The target was UDP-4-amino-4,6-dideoxy-N-acetyl-beta-L-altrosamine N-acetyltransferase from Nautiliaceae.

Target sequence: MKYIKFQDLSLEEKKEVLKWRNHPEIRKWMYNKNEISLEEHLKFIDTLENSNKIYLKVDDLGVVNFIIFKDYVDLGIHKNPVKKSVGNILLKFAIDYAFDYLNTKKIILYVFENNEKAISLYKKFGFKETDRKDNLIKMELINADWKN

Starting minibinder: MPPSPEERDRNDRQMVRDIIRRLLLREGDAARETVAYYRRALKDPKEAEALVKRLKIETYGGPIAV

A model of the two together, with the target as the first chain:
Amino acid sequence: MKYIKFQDLSLEEKKEVLKWRNHPEIRKWMYNKNEISLEEHLKFIDTLENSNKIYLKVDDLGVVNFIIFKDYVDLGIHKNPVKKSVGNILLKFAIDYAFDYLNTKKIILYVFENNEKAISLYKKFGFKETDRKDNLIKMELINADWKN
Amino acid sequence: MPPSPEERDRNDRQMVRDIIRRLLLREGDAARETVAYYRRALKDPKEAEALVKRLKIETYGGPIAV
Repeated sequence: MKYIKFQDLSLEEKKEVLKWRNHPEIRKWMYNKNEISLEEHLKFIDTLENSNKIYLKVDDLGVVNFIIFKDYVDLGIHKNPVKKSVGNILLKFAIDYAFDYLNTKKIILYVFENNEKAISLYKKFGFKETDRKDNLIKMELINADWKN
Repeated sequence: MPPSPEERDRNDRQMVRDIIRRLLLREGDAARETVAYYRRALKDPKEAEALVKRLKIETYGGPIAV
């Protein structure tokens, strides 16, 4: 599976992932529910090179991103909205990348409680809810519990 | 169709509140100080606008799951 860091994408590829991010079916699950302008998107990408964040375009399937901390990573995923049934593929890739390449001990993520499809997918791969605040759920997956 | 200015502002302020929720779920004194700052900034329209603009760049706006 081919993956490319956002800062290494061509301009056309940067526009493509922005189109995915701005699609209503993707955008509604983000903190920022408003459209992201190309200018904002390019400024965001410029911040990545010297940061603890990794944003990956994975083939034409979607985006996987991490915020890297000492003992864990924060995971985010969103798909290319025109693709069907790619959540399993993206999540498997993300977990393997985090545990095998980044060598982290734990993955955390945050998900809105009404995103039942995403929560079901995360539970299927062994993520467990560990905390919540209002409508926002924190889920975790421990490397020692992940089976190759 | 672009959202009204009022809808856009409501979404922007909700974004900050959701980011605060995420920070409250994260441990550490730095997170507590950041939450206090964001809550204070939300009370002043100028500070809220500046914070929203910065967070849109820094967070890319999302926790999303597929």

Every structure and binding outcome here came from computational prediction, and none was measured.

The first trial changed the binder's arginine 22 to phenylalanine. In the first helix, the arginine had rested against the target's Tyr31 and Tyr110. Predicted binding stayed about the same, so the starting design remained the running best. Phenylalanine met the same tyrosines, suggesting that a positive charge was dispensable here.

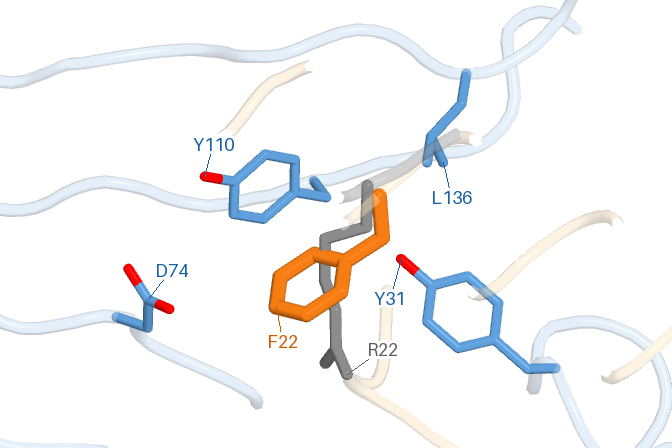
Arginine 22 to phenylalanine, with the old side chain in gray, the new one in orange and target residues Tyr31, Asp74, Tyr110 and Leu136 in blue. Only one of the repeated predictions is pictured each time, with dashes for its possible hydrogen bonds; the text counts only contacts that most of the models share.

Trial 2 changed leucine 25 to methionine. This first-helix leucine lay against the target's Tyr110, Asp131, Arg132, Lys133, Leu136 and Lys138, and its backbone hydrogen-bonded to Lys138. The variant was predicted to bind about as well and was not kept. Methionine lost the hydrogen bond but retained the packing, probably because it too is nonpolar and flexible enough to fit.

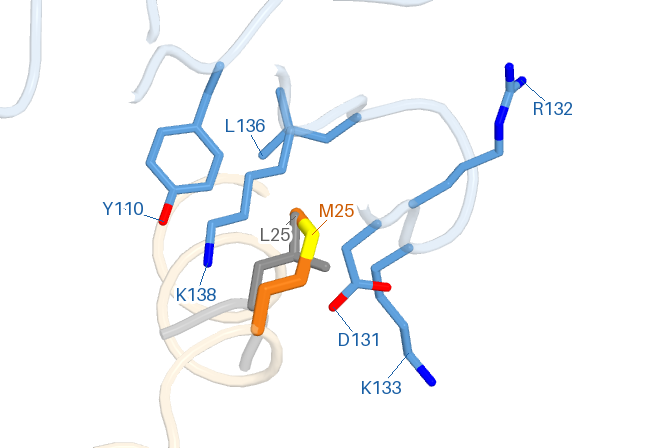
Leucine 25 to methionine, beside target Tyr110, Lys133, Leu136 and Lys138.

Trial 3 changed the same leucine 25 to aspartate, at the patch around target Tyr110 and Leu136. This design was predicted to bind far worse, and no reliable binding arrangement emerged. Despite its charged residues, the patch probably offered mainly hydrocarbon surface, where a short carboxylate would be costly to bury.

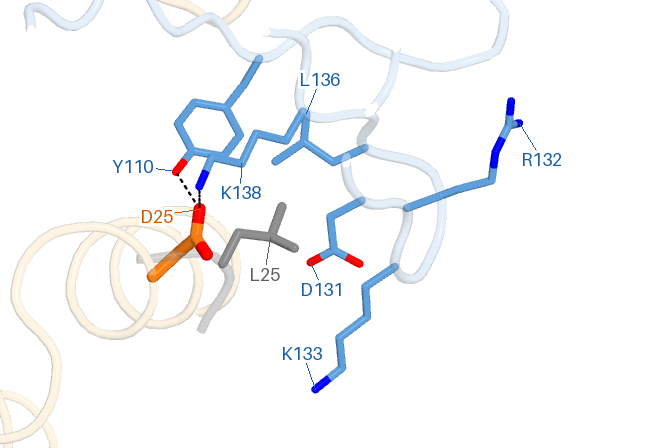
Leucine 25 to aspartate, with target Tyr110, Asp131, Leu136 and Lys138.

In trial 4 the replacement was arginine 8 to tyrosine, early in the first helix. The arginine touched target Asn34 and hydrogen-bonded to it through the backbone. There was no appreciable change in predicted binding, and the running best stood. Tyrosine preserved both interactions, so side-chain identity seemed to matter little.

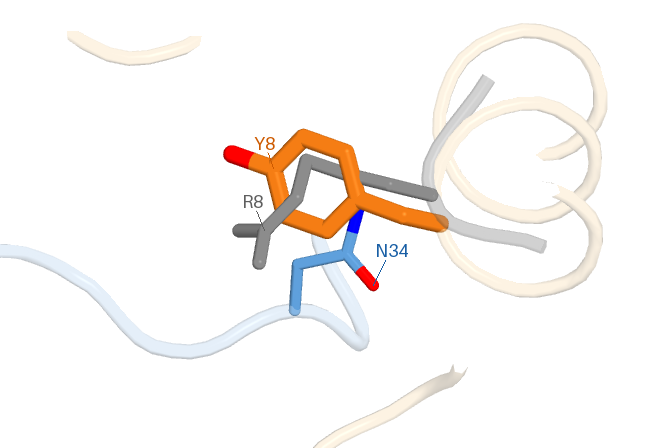
Arginine 8 to tyrosine, next to target Asn34.

Trial 5 changed methionine 15 to tryptophan, where the first helix pressed against target Tyr31 and Asn32. The replacement was predicted to bind far worse. The complex could not be modelled with confidence, leaving the cause uncertain, but a large, rigid indole may not have fitted where a slender chain had.

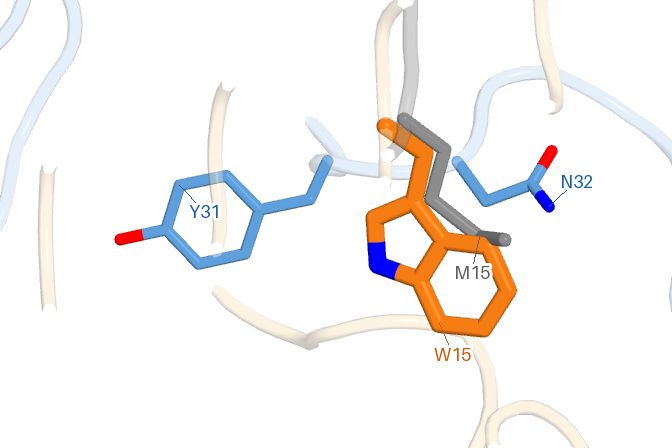
Methionine 15 to tryptophan, by target Tyr31 and Asn32.

Trial 6 took tyrosine 60 to phenylalanine, in the binder's C-terminal loop. The tyrosine sat among the target's Phe6, Arg21, Ile36, His41, Phe44 and Tyr55, hydrogen-bonding to His41 and, through its backbone, to Arg21. The two designs were predicted to bind similarly, and tyrosine stayed. Only the bond to His41 disappeared, which suggested that the ring mattered more than the hydroxyl.

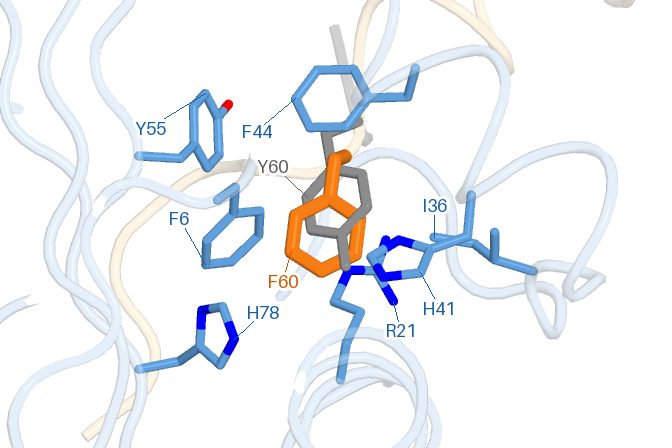
Tyrosine 60 to phenylalanine, among target Phe6, Arg21, Ile36, His41, Phe44 and Tyr55.

Trial 7 changed valine 66 to isoleucine. This last residue of the binder had touched target Ile77 and Leu121. The design was predicted to bind better and became the running best. Isoleucine kept Leu121 and traded Ile77 for Gly87 and Tyr122, so its extra carbon probably filled this nonpolar site more fully. The binder's Arg26 also gained contact with target Phe69 and a salt bridge to Asp74, which may have contributed.

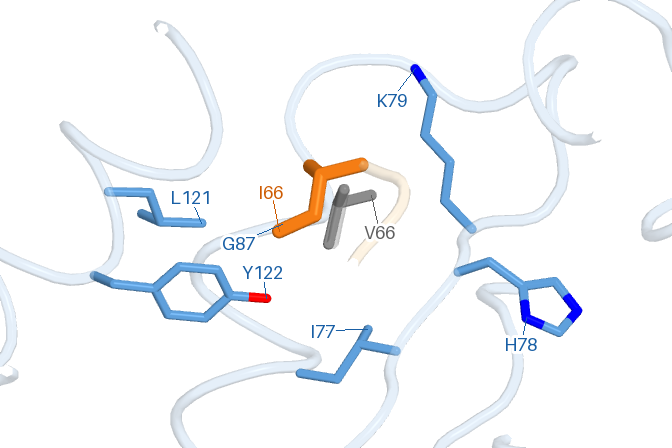
Valine 66 to isoleucine, near target Ile77, Gly87, Leu121 and Tyr122.

On that new background, trial 8 changed isoleucine 64 to valine. This loop residue touched target Gly76, Ile77 and Tyr122, while its backbone hydrogen-bonded to the backbone of Tyr110 and to Asn115. Predicted binding was essentially unchanged, and isoleucine was retained. Valine kept all these interactions and added target Leu109, so either branched, nonpolar side chain appeared to suit the site.

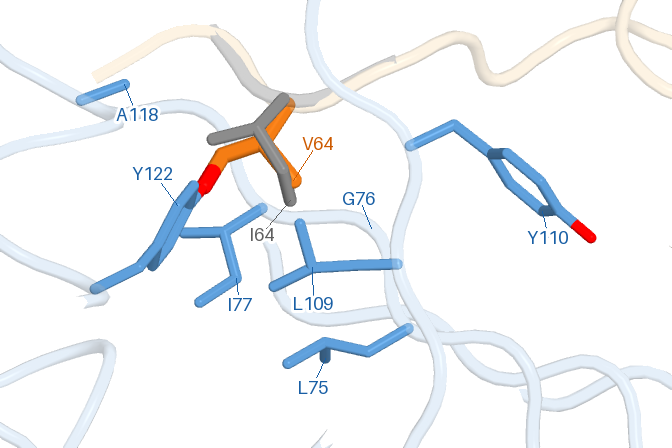
Isoleucine 64 to valine, with target Gly76, Ile77, Leu109, Tyr110 and Tyr122.

Trial 9 changed leucine 25 to phenylalanine, again at the patch formed by target Tyr110, Leu136 and their neighbors. This variant was predicted to bind worse. The ring touched the same residues but lost the backbone bond to Lys138. Methionine had lost that bond without penalty, so the ring's bulk and rigidity were the likelier cause.

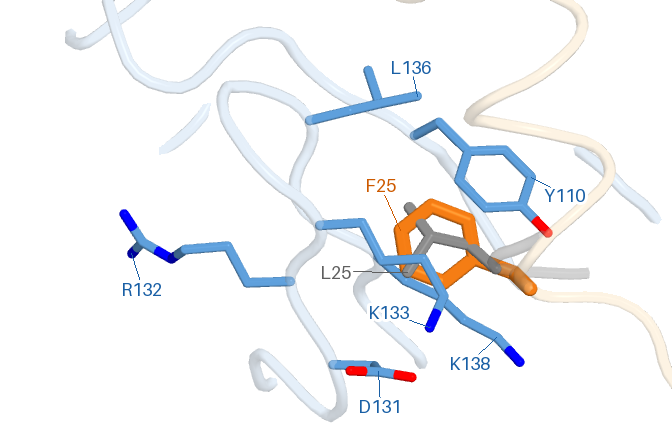
Leucine 25 to phenylalanine, against target Tyr110, Lys133, Leu136 and Lys138.

Trial 10 changed glutamate 58 to serine, in the third helix, where the binder's backbone hydrogen-bonded to target Lys53. The prediction was for worse binding. That bond survived, so the local contacts did not explain the result. Glutamate may have supported the helix better, or been attracted to the lysine at a distance.

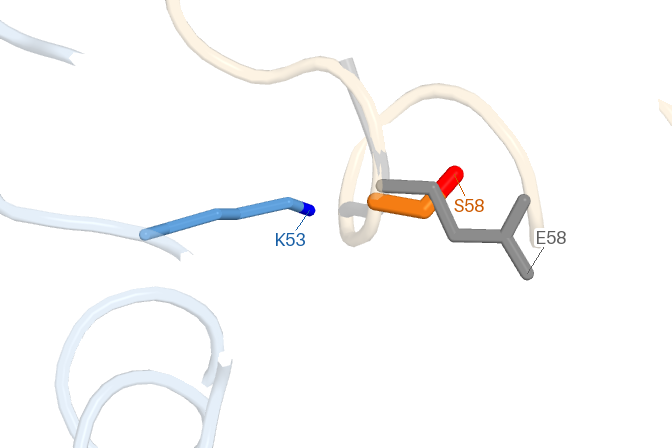
Glutamate 58 to serine, beside target Lys53.

The replacement in trial 11 was proline 63 to tryptophan. In the running best, this loop proline nestled against target Met30, Tyr31, Tyr110, Val111, Phe112 and Leu136. With tryptophan, the design was predicted to bind worse. The new side chain touched only Tyr31 and Asn65 of the target. It was probably too large for the proline's niche, and the loop also lost a ring that restrained its backbone.

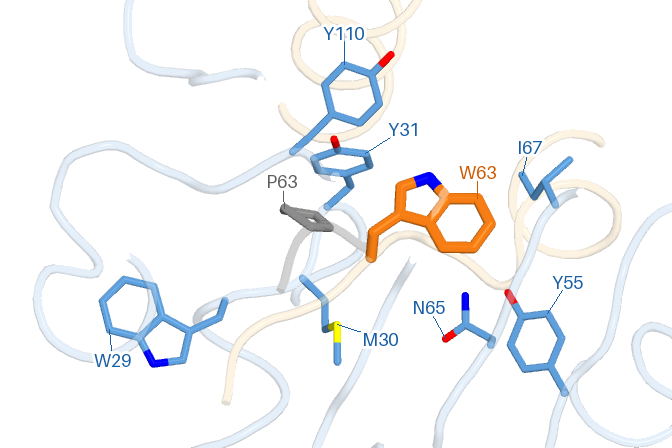
Proline 63 to tryptophan, with target Met30, Tyr31, Asn65 and Tyr110.

Trial 12 changed leucine 25 to glutamine, testing another side chain against the target's Tyr110 and the stretch from Asp131 to Lys138. It was predicted to bind worse than the running best. Glutamine hydrogen-bonded to the backbone of Leu136 but no longer packed against that residue or Lys138. A polar bond apparently could not repay the lost nonpolar contact.

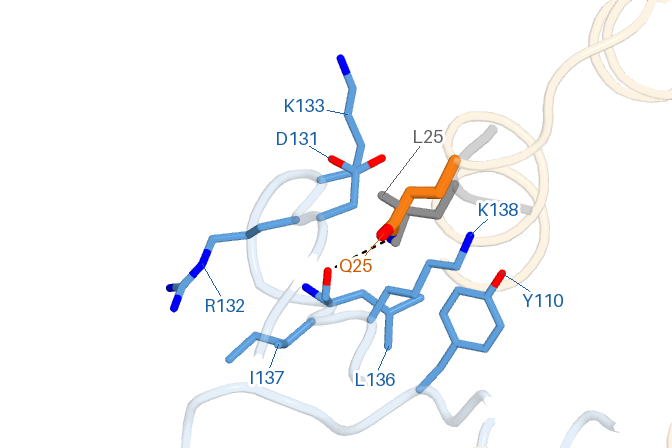
Leucine 25 to glutamine, near target Tyr110, Lys133, Leu136 and Lys138.

Trial 13 changed alanine 65 to methionine. The loop alanine touched target Ile26, Trp29 and His78, and formed a backbone-to-backbone hydrogen bond with Ile77. Worse binding was predicted. Methionine kept these interactions and added packing against Ile77, so the local contacts gave no clear explanation. The longer chain may have displaced the loop, since the binder's Thr59, Tyr60 and Gly61 all changed contacts.

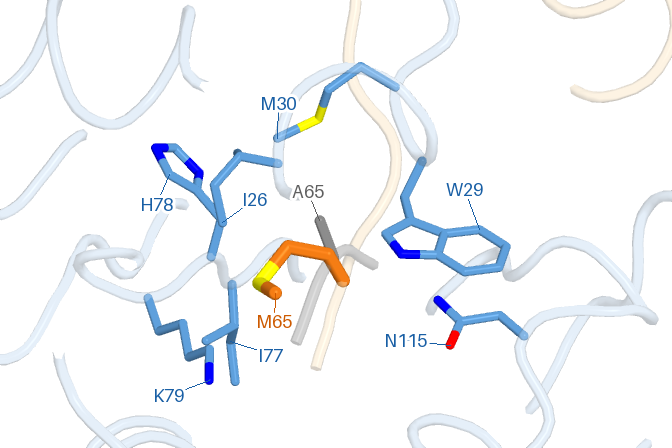
Alanine 65 to methionine, among target Ile26, Trp29, Ile77 and His78.

Trial 14 changed aspartate 18 to glycine, within the first helix. The aspartate lay against target Tyr31 and Phe112 and formed a salt bridge with Lys33. The design was predicted to bind far worse. Glycine only grazed the target's Tyr31 and Leu136. The loss of packing and charge pairing probably combined with glycine's tendency to destabilize helices.

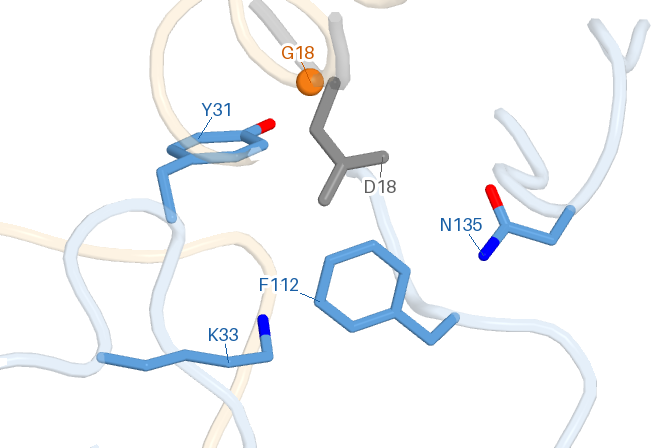
Aspartate 18 to glycine, with target Tyr31, Lys33 and Phe112.

In trial 15 the replacement was isoleucine 64 to histidine, at the loop position touching target Gly76, Ile77 and Tyr122. This design was predicted to bind worse. Histidine gained hydrogen bonds to Tyr122 and the backbones of Leu75 and Ile77, but the backbone pairing with Tyr110 was lost. Burying a polar ring where isoleucine and valine both fitted may have cost more than the new bonds returned.

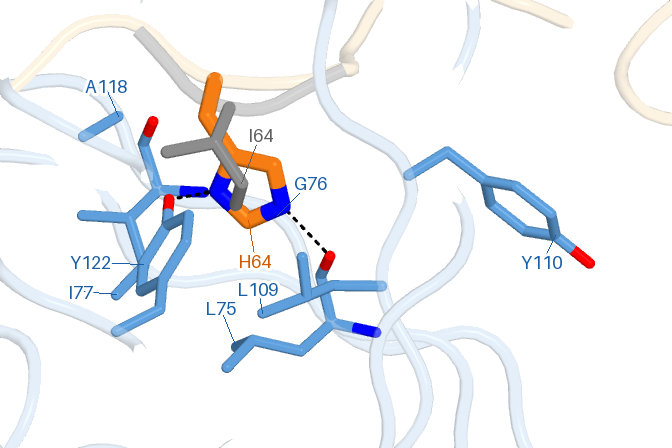
Isoleucine 64 to histidine, near target Leu75, Ile77, Tyr110 and Tyr122.

Trial 16 changed arginine 22 to histidine, at the first-helix position facing target Tyr31 and Tyr110. The replacement was predicted to bind better and became the running best. Histidine kept both contacts and added a hydrogen bond to Tyr31. That bond was a plausible source of the gain, since phenylalanine, tried on the starting design, had offered packing alone and made little difference. The binder's Gly61 also paired with the backbones of target Tyr31 and Asn32, although that had happened without overall benefit in trial 13.

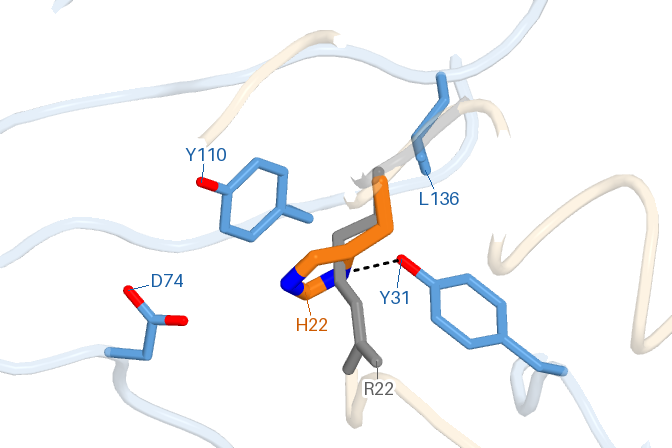
Arginine 22 to histidine, beside target Tyr31, Asp74 and Tyr110.

The best design overall carried valine 66 to isoleucine and arginine 22 to histidine. It was predicted to bind better than the start, with a confidently modelled interface.

Final minibinder: MPPSPEERDRNDRQMVRDIIRHLLLREGDAARETVAYYRRALKDPKEAEALVKRLKIETYGGPIAI

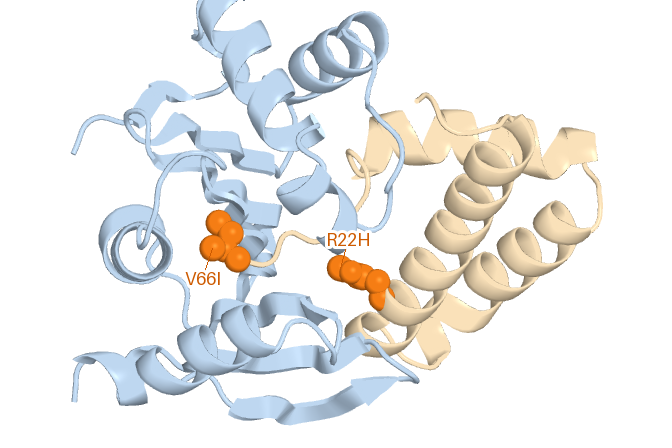
The final complex, with the target in pale blue, the binder in pale orange and the side chains that differ from the start as orange spheres.

The predictions favored a binder that engaged this target through its first helix and its C-terminal loop. Along the helix, they favored slender methionine at 15, aspartate at 18, and histidine at 22, which could both pack and hydrogen-bond against target Tyr31. Position 25 needed a nonpolar, nonaromatic side chain, leucine or methionine, against target Tyr110 and Leu136. Position 8 accepted either arginine or tyrosine. In the third helix, glutamate was preferred to serine at 58.

In the loop, the predictions favored tyrosine or phenylalanine at 60, compact proline at 63, isoleucine or valine at 64, small alanine at 65 and isoleucine at 66. They argued against extra bulk at 15, 25, 63 and 65, polar side chains at 25 and 64, and glycine at 18. New hydrogen bonds appeared useful only when the existing fit was preserved.